The starting design was a 68-residue minibinder directed at an Asp23/Gls24 family envelope stress response protein from Bacillota.

Target sequence: MDRKDFKTSEGSCIISEEVIASIASSAALEVSGVAGMVQRPADIRGFIGNTAAKAVRVLNNESETILDVFINIRLGARIPDVAPAVQHNVKVAVQSMTGKPVNKVNVHIAGIVLEENKETPV

Starting binder sequence: SNLPFGSLNVYIILKRIFAKLYDRYGKDEEKLLRAVAKLIAAFGDDPEAKRRSLEEAIRVIKEKRRQQ

Backbone model:
Amino acid sequence: MDRKDFKTSEGSCIISEEVIASIASSAALEVSGVAGMVQRPADIRGFIGNTAAKAVRVLNNESETILDVFINIRLGARIPDVAPAVQHNVKVAVQSMTGKPVNKVNVHIAGIVLEENKETPV
Amino acid sequence: SNLPFGSLNVYIILKRIFAKLYDRYGKDEEKLLRAVAKLIAAFGDDPEAKRRSLEEAIRVIKEKRRQQ
């Protein structure tokens, strides 16, 4: 199995925006107060890949890598706490997994989940 | 190299959020107002963000009611 496709191989840079989006999405979801990923506003790039690609925009050029992450927050979460935690966790995770510097993580809070988890733990 | 801690690149799409709250709760004014209050509380102790959020909520609610 070729589990190195998303990591820098010495002779090739084959990590796709789709893989970066998946890593970023997973990292955002680890943050307390994030309720889910939100499909970003329609853009003109055409095909939209997997769920993570729909919620994360990757802007990559020679001098910069910029990520836009679209999330829902959980009711009761504090944006001043959640947003910087998402920025940090996404940056660290993507840089660690890809070996590429991430210059900016833009966090877009596009929704709020108003209903608490319906499960009633005892 | 590392990105600065505390980047100010945080965006809250208030118009979209309040429109969704209205679509869900607009028929029950008490539930709508509670949901709006809970969203505004998410800004913590930032009075300017709370003020701007309240202004946007009022704008969106008025617009939605005009469309009915």
């Amino acid at each position: 199995m070729d589990r190195k496709d998303f990591k820098t191989s010495e002779g090739s840079c084959i990590i796709s925006e789709e893989v970066i989006a998946s890593i970023a999405s997973s990292a955002a979801l680890e943050v307390s107060g994030v309720a889910g990923m939100v499909q970003r506003p329609a853009d003109i790039r055409g095909f939209i890949g997997n769920t993570a690609a729909k919620a994360v925009r990757v802007l990559n050029n020679e001098s910069e890598t910029i990520l836009d992450v679209f999330i829902n927050i959980r009711l009761g979460a504090r944006i001043p706490d959640v947003a910087p935690a998402v920025q940090h966790n996404v940056k660290v995770a993507v840089q660690s997994m890809t070996g590429k510097p991430v210059n900016k993580v833009n966090v877009h809070i596009a929704g709020i989940v108003l209903e608490e988890n319906k499960e009633t733990p005892v | 190299s590392n990105l600065p801690f505390g980047s100010l690149n945080v965006y809250i799409i208030l118009k979209r959020i309040f429109a969704k709250l209205y679509d869900r709760y607009g028929k029950d004014e008490e539930k709508l107002l509670r949901a709006v209050a809970k969203l505004i509380a998410a800004f913590g102790d930032d009075p300017e963000a709370k003020r701007r959020s309240l202004e946007e909520a009022i704008r969106v609610i008025k617009e939605k009611r005009r469309q009915q």

All structures and binding effects described here were predicted by computation, and none was measured.

The binder's second strand lay along a target strand, with backbone hydrogen bonds joining binder N9, Y11 and I13 to target V107 and I109. Between these residues, binder V10 touched target A83, and binder I12 met target I79 and I109. The binder's first helix placed I17 over target I109, A110 and G111, and brought its L21 and Y25 against target L114. From the second helix, K38 reached target L75, while binder A42 and F43 rested on target I79.

Each candidate was made from the current lead, initially this design, and compared with it. Every change refers to a binder residue.

## Candidate 1: D45->A

D45->A left predicted binding essentially unchanged. The loop aspartate had only grazed target R78, and alanine made no lasting contact, so the opposite charges had probably contributed little. Elsewhere, binder I17 reached target I112 and binder R24 reached target L114. The starting design remained the lead.

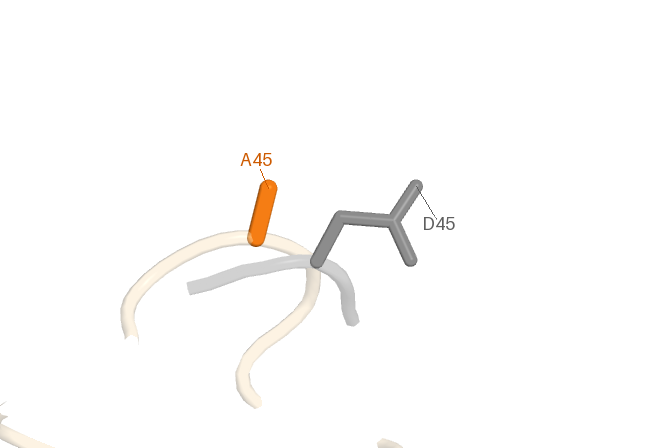
D45->A, with the old side chain gray and the new one orange; target residues, blue in close-ups, are too distant to appear here. Here and below, any dashes link polar atoms that lie close in one sampled model; only those that persist from model to model count as bonds in the text.

## Candidate 2: R16->W

R16->W, in the first helix, was predicted to be harmless but no improvement. Arginine had hydrogen-bonded to the backbone of target Q39, whereas tryptophan leaned on target A110. The polar and nonpolar contacts appeared to be of similar worth, and the change was not kept.

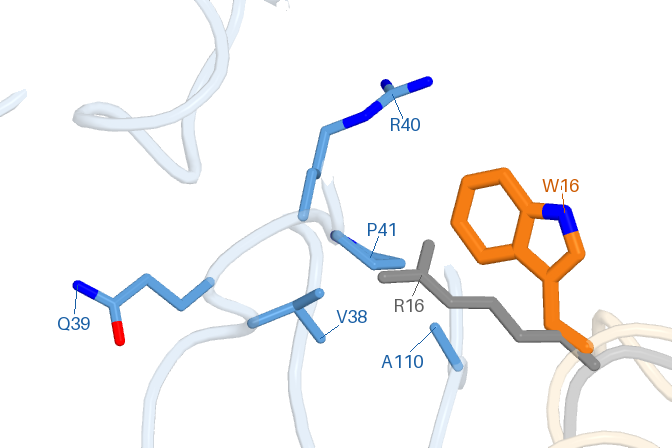
R16->W beside target V38, Q39, R40, P41 and A110.

## Candidate 3: N9->I

N9->I reduced predicted binding. In the loop entering the second strand, asparagine had touched target K104 and N106 and made a backbone hydrogen bond to target V107. With isoleucine, the binder could not be placed reliably. A side chain that branches next to the backbone may suit this junction poorly.

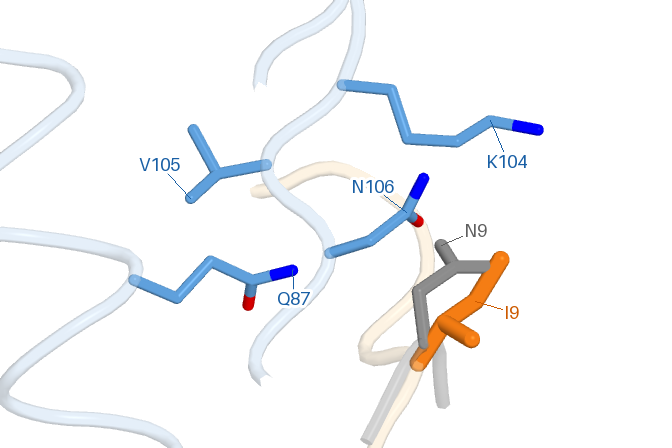
N9->I with target Q87, K104, V105 and N106.

## Candidate 4: V10->F

V10->F was expected to hurt binding. Valine had pointed from the second strand toward A83 on a target helix, and the variant gave no dependable model of the complex. The space between strand and helix was plausibly too tight for an aromatic ring.

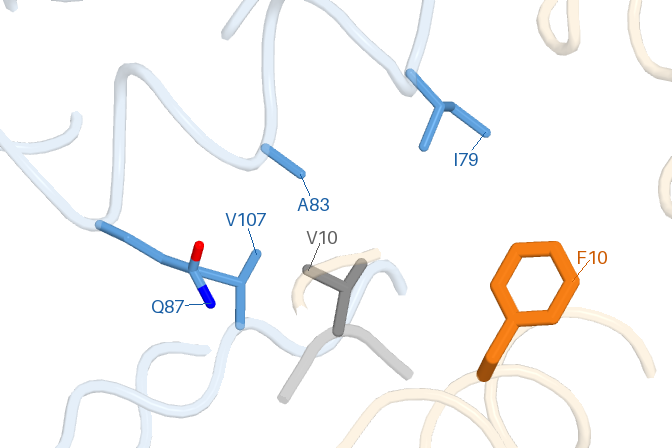
V10->F, overlaid on the earlier pose, with target I79, A83, Q87 and V107.

## Candidate 5: S7->A + K38->E

With S7->A + K38->E, predicted binding stayed about the same, and the lead stood. Loop position 7 had no persistent target contact in either form. At position 38, glutamate lay against target L75 as lysine had, suggesting that this contact relied on the side chain's carbon stem more than on its charge.

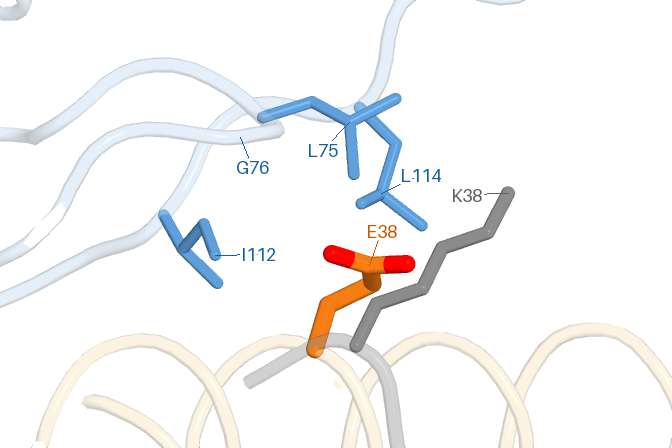
K38->E near target L75, G76, I112 and L114.

## Candidate 6: R34->K

R34->K improved predicted binding, and this candidate became the current lead. The change preserved a positive charge on the second helix. Neither arginine nor lysine steadily touched the target, so the contacts did not explain the gain.

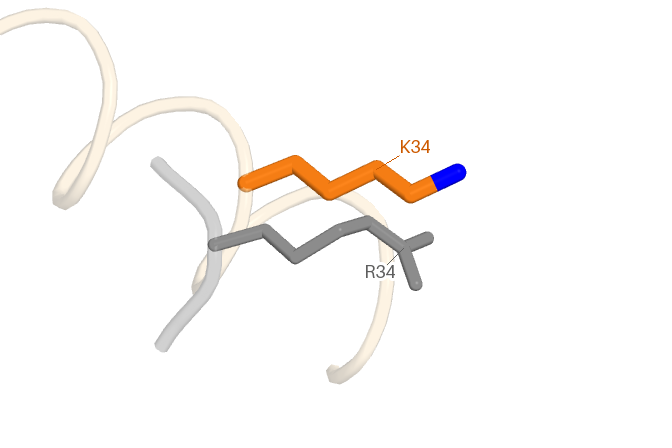
R34->K, with no target residue near enough to draw.

## Candidate 7: N9->T + K20->E

N9->T + K20->E was predicted to destabilize the complex, whose arrangement became uncertain. In the current lead, N9 only brushed target N106, and binder K20 on the first helix had no steady partner. Threonine branches like isoleucine and may have posed the same difficulty, although the charge reversal could also have contributed.

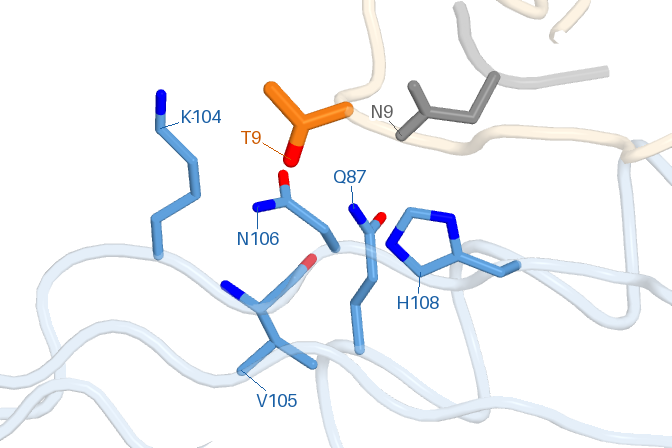
N9->T, overlaid on the earlier pose, with target Q87, K104, V105, N106 and H108.

## Candidate 8: I17->L

I17->L greatly improved predicted binding and was carried forward with K34. From the first helix, isoleucine had contacted target I109, G111 and I112 in the lead, and leucine covered these along with target A110. Moving the branch one carbon outward probably let the same hydrophobic volume settle more closely over the target's small alanine and glycine.

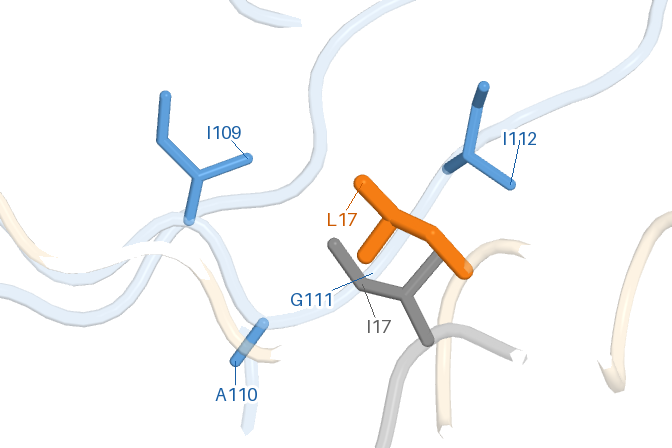
I17->L against target I109, A110, G111 and I112.

## Candidate 9: V10->Y + K38->V

Predicted binding fell sharply with V10->Y + K38->V. Binder V10 had met target A83, and binder K38 had met target L75 and G76, but the variant had no trustworthy placement. Another aromatic ring at position 10 again suggested crowding. Valine, however, favors helices less than lysine does, so either change could have been responsible.

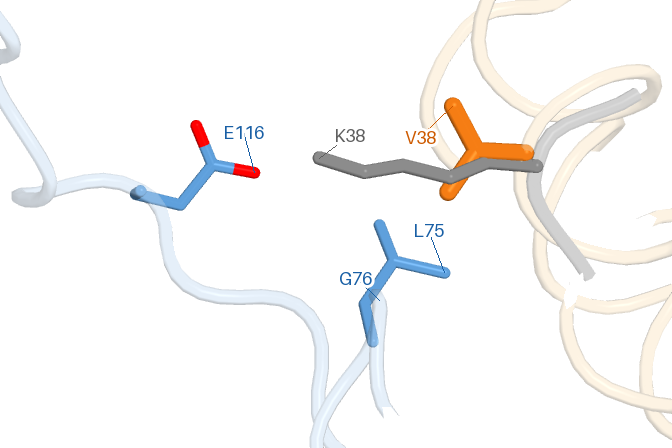
K38->V with target L75, G76 and E116.

## Candidate 10: F5->V + V10->I

F5->V + V10->I was predicted to be very harmful, and no reliable binding geometry emerged. In the lead, the binder's loop residue F5 covered target I79 and P80, next to the contact between binder V10 and target A83. Removing the ring may have uncovered that nonpolar patch, or isoleucine may have overfilled its site.

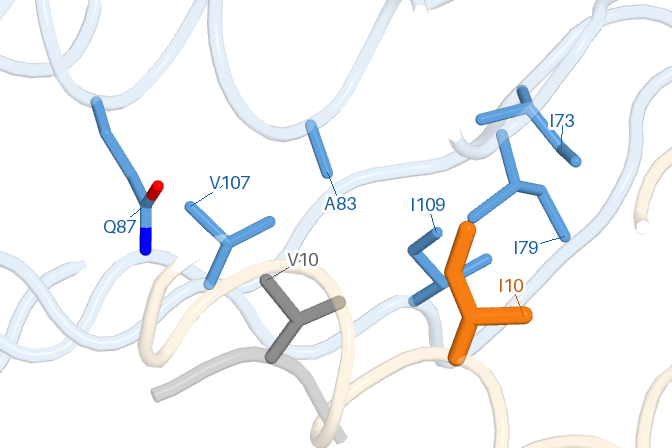
V10->I, overlaid on the earlier pose, among target I73, I79, A83, Q87, V107 and I109.

## Candidate 11: Y25->V

Y25->V strongly reduced predicted binding. Tyrosine had extended from the first helix onto target L114, which the shorter valine scarcely reached. A new contact between binder R16 and target A110 did not compensate. Covering this leucine in a target loop seemed to require a large side chain.

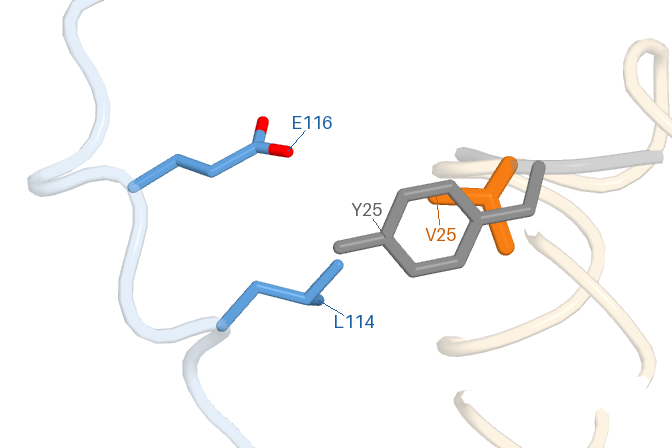
Y25->V beside target L114 and E116.

## Candidate 12: K20->L + L39->F

K20->L + L39->F was expected to hurt considerably. Both original residues, one on each helix, had touched target I112 in the current lead. Phenylalanine retained that contact, but the new leucine only skimmed target G111, and binder L17 lost target I109. Packing in this region appeared disturbed, though the pair did not reveal which change was responsible.

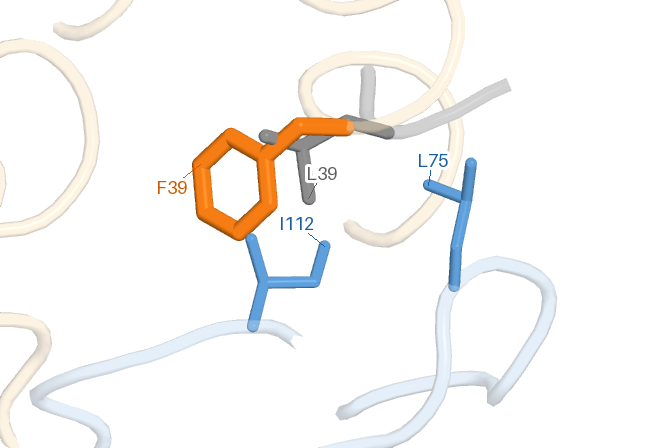
L39->F with target L75 and I112.

## Candidate 13: Y11->E + I12->V

Y11->E + I12->V greatly reduced predicted binding and left the binder's position unresolved. Y11 had lain across target N106 and H108 while its backbone bonded to target V107 and I109. Binder I12 had contacted target I79 and I109. Glutamate lacks tyrosine's flat surface and favors strands less, so it may have undermined the pairing, but its effect was not isolated.

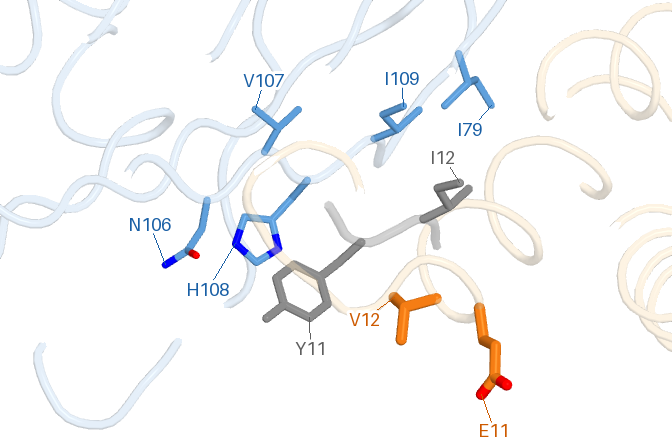
Y11->E + I12->V, overlaid on the earlier pose, with target I79, N106, V107, H108 and I109.

## Candidate 14: N9->G

N9->G was predicted to be roughly neutral and was not adopted. Glycine gave up the contacts with target K104 and N106 but preserved the backbone bond to target V107, while binder K20 gained target L114. Taken with the isoleucine and threonine variants, this suggested that backbone geometry mattered more here than side-chain contact.

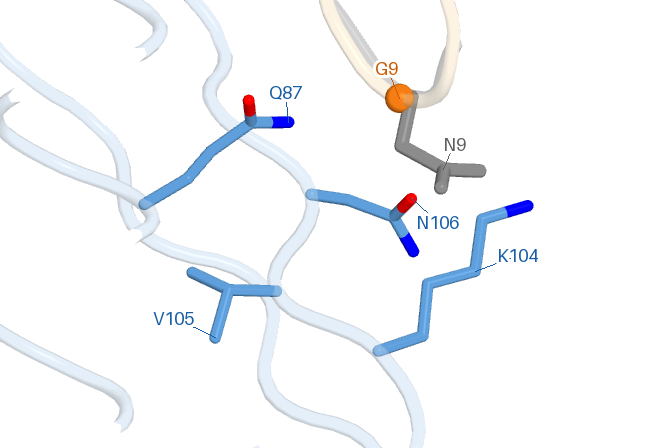
N9->G near target Q87, K104, V105 and N106.

## Candidate 15: R24->M

R24->M, in the first helix, was predicted to destabilize the complex markedly. Methionine still touched target L114, as arginine had. Elsewhere, however, binder F5 lost target I79, binder L17 lost target A110, and the backbone of binder L8 lost its hydrogen bond to target Q87. Arginine may have helped seat the whole binder, though its local contact did not show how.

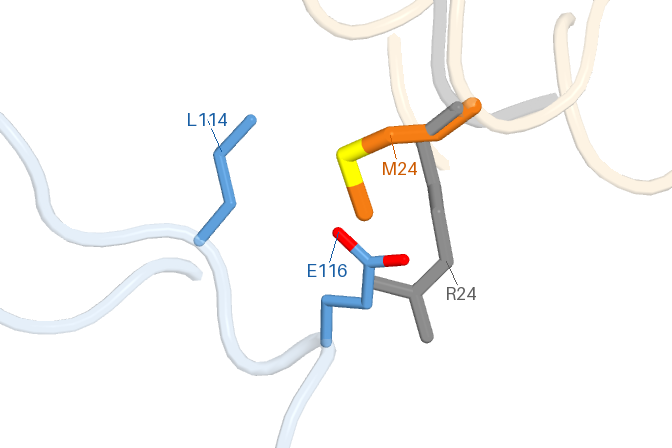
R24->M with target L114 and E116, the old binder overlaid on the new pose.

## Candidate 16: I13->F + A42->V

I13->F + A42->V lowered predicted binding. On the strand, I13 had made a backbone bond to target I109 and touched target A110, and phenylalanine kept neither interaction. On the second helix, valine preserved alanine's backbone bond and packing with target I79 and added target I112.

The binder also shifted. Its L3 met target A83 and Q87, its F5 moved from target I79 and P80 to Q87, and its L8 lost the bond to that glutamine. Added bulk at either changed site could have displaced it.

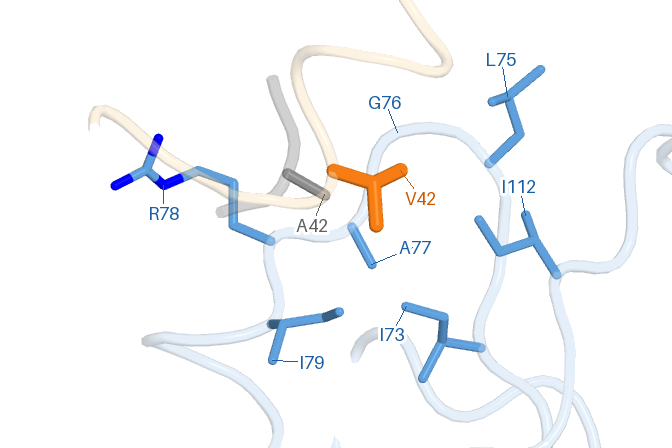
A42->V among target I73, L75, G76, A77, R78, I79 and I112.

## Candidate 17: L39->F

L39->F alone reduced predicted binding severely. Leucine had touched target I112, and phenylalanine additionally reached target I73 and I79. Binder I13 gained target F70, and binder L21 gained target I112. The added contacts may have reflected crowding instead of a better fit. This change was therefore enough to cause a large predicted loss without K20->L.

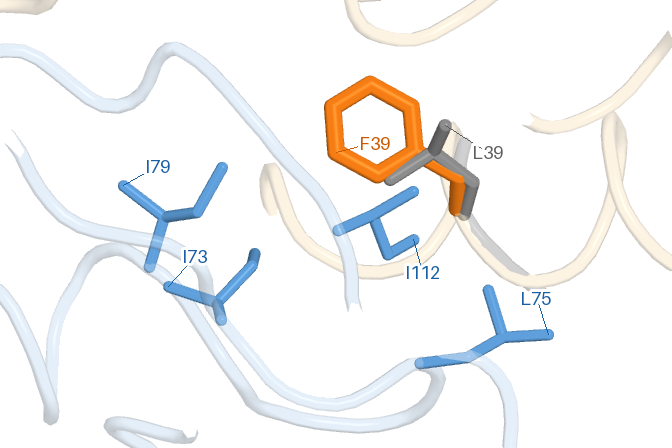
L39->F against target I73, L75, I79 and I112.

## Candidate 18: I12->V + L21->I

I12->V + L21->I was predicted to be helpful, and both changes entered the current lead. Position 12 still contacted target I79 and I109, and position 21 still contacted target L114. Subtle reshaping of these hydrophobic contacts may have improved the fit, but neither change could be credited alone. The tolerance of V12 here pointed to Y11->E as the likelier cause of the loss in candidate 13.

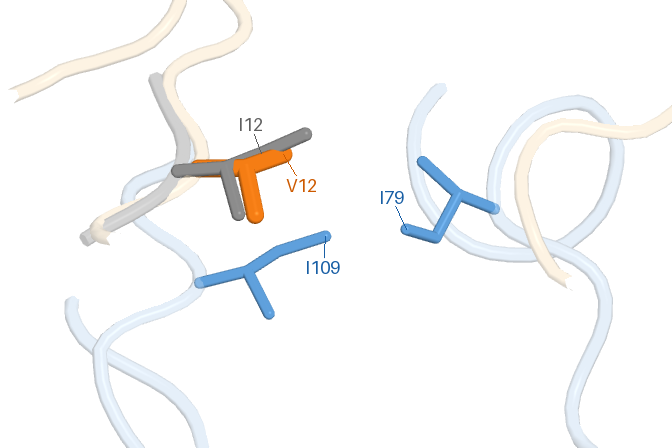
I12->V beside target I79 and I109.

## Candidate 19: N2->E

N2->E was expected to hurt binding substantially and was not kept. Neither residue, in the binder's first strand, made steady contact with the target, yet the binder moved. Its F5, L8 and N9 lost their interactions with target P80, Q87 and K104, respectively, while its L3 gained target Q87 and its I13 packed against target I109. The new charge presumably acted indirectly, in a way the contacts did not reveal.

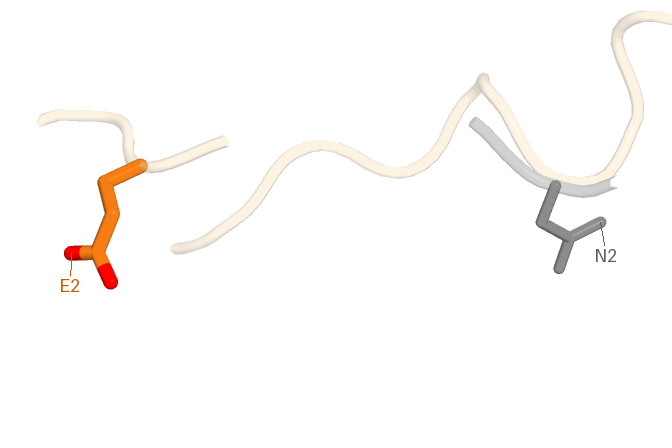
N2->E, with the old binder overlaid on the new pose and no target residue close enough to draw.

## The final design and what the target favored

The best design was candidate 18, which carried I12->V + I17->L + L21->I + R34->K. Its predicted binding was greatly improved over the start, and its interface was modelled with confidence.

Final binder sequence: SNLPFGSLNVYVILKRLFAKIYDRYGKDEEKLLKAVAKLIAAFGDDPEAKRRSLEEAIRVIKEKRRQQ

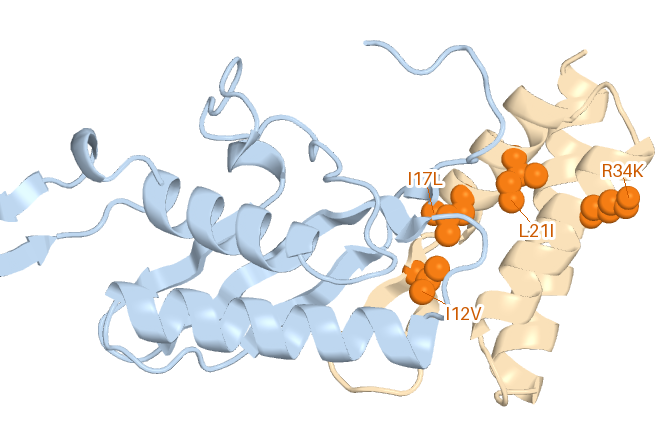
The final complex, with the target pale blue, the binder pale orange and side chains that differ from the start as orange spheres.

The predictions favored a binder that paired its backbone with target V107 and I109 through positions 9, 11 and 13, and surrounded this pairing with closely fitted hydrophobic side chains. Along the binder strand, they favored asparagine or glycine at 9, valine at 10, tyrosine at 11 and compact aliphatic residues at 12 and 13. Leucine at binder position 17, spanning target I109 to I112, gave the largest predicted gain.

On either side, target I79 was covered by the binder's aromatic F5 and F43 and small A42, while target L114 was met by the binder's aliphatic I21, long charged R24 and aromatic Y25. Binder positions 7, 16, 38 and 45 each tolerated a change.

The predictions argued against aromatic rings at binder positions 10 and 39, branching next to the backbone at 9, a short side chain at 25, methionine at 24, glutamate at 2, and enlarging 13 and 42 together. Overall, they favored adjusting the shape of a hydrophobic side chain over adding bulk.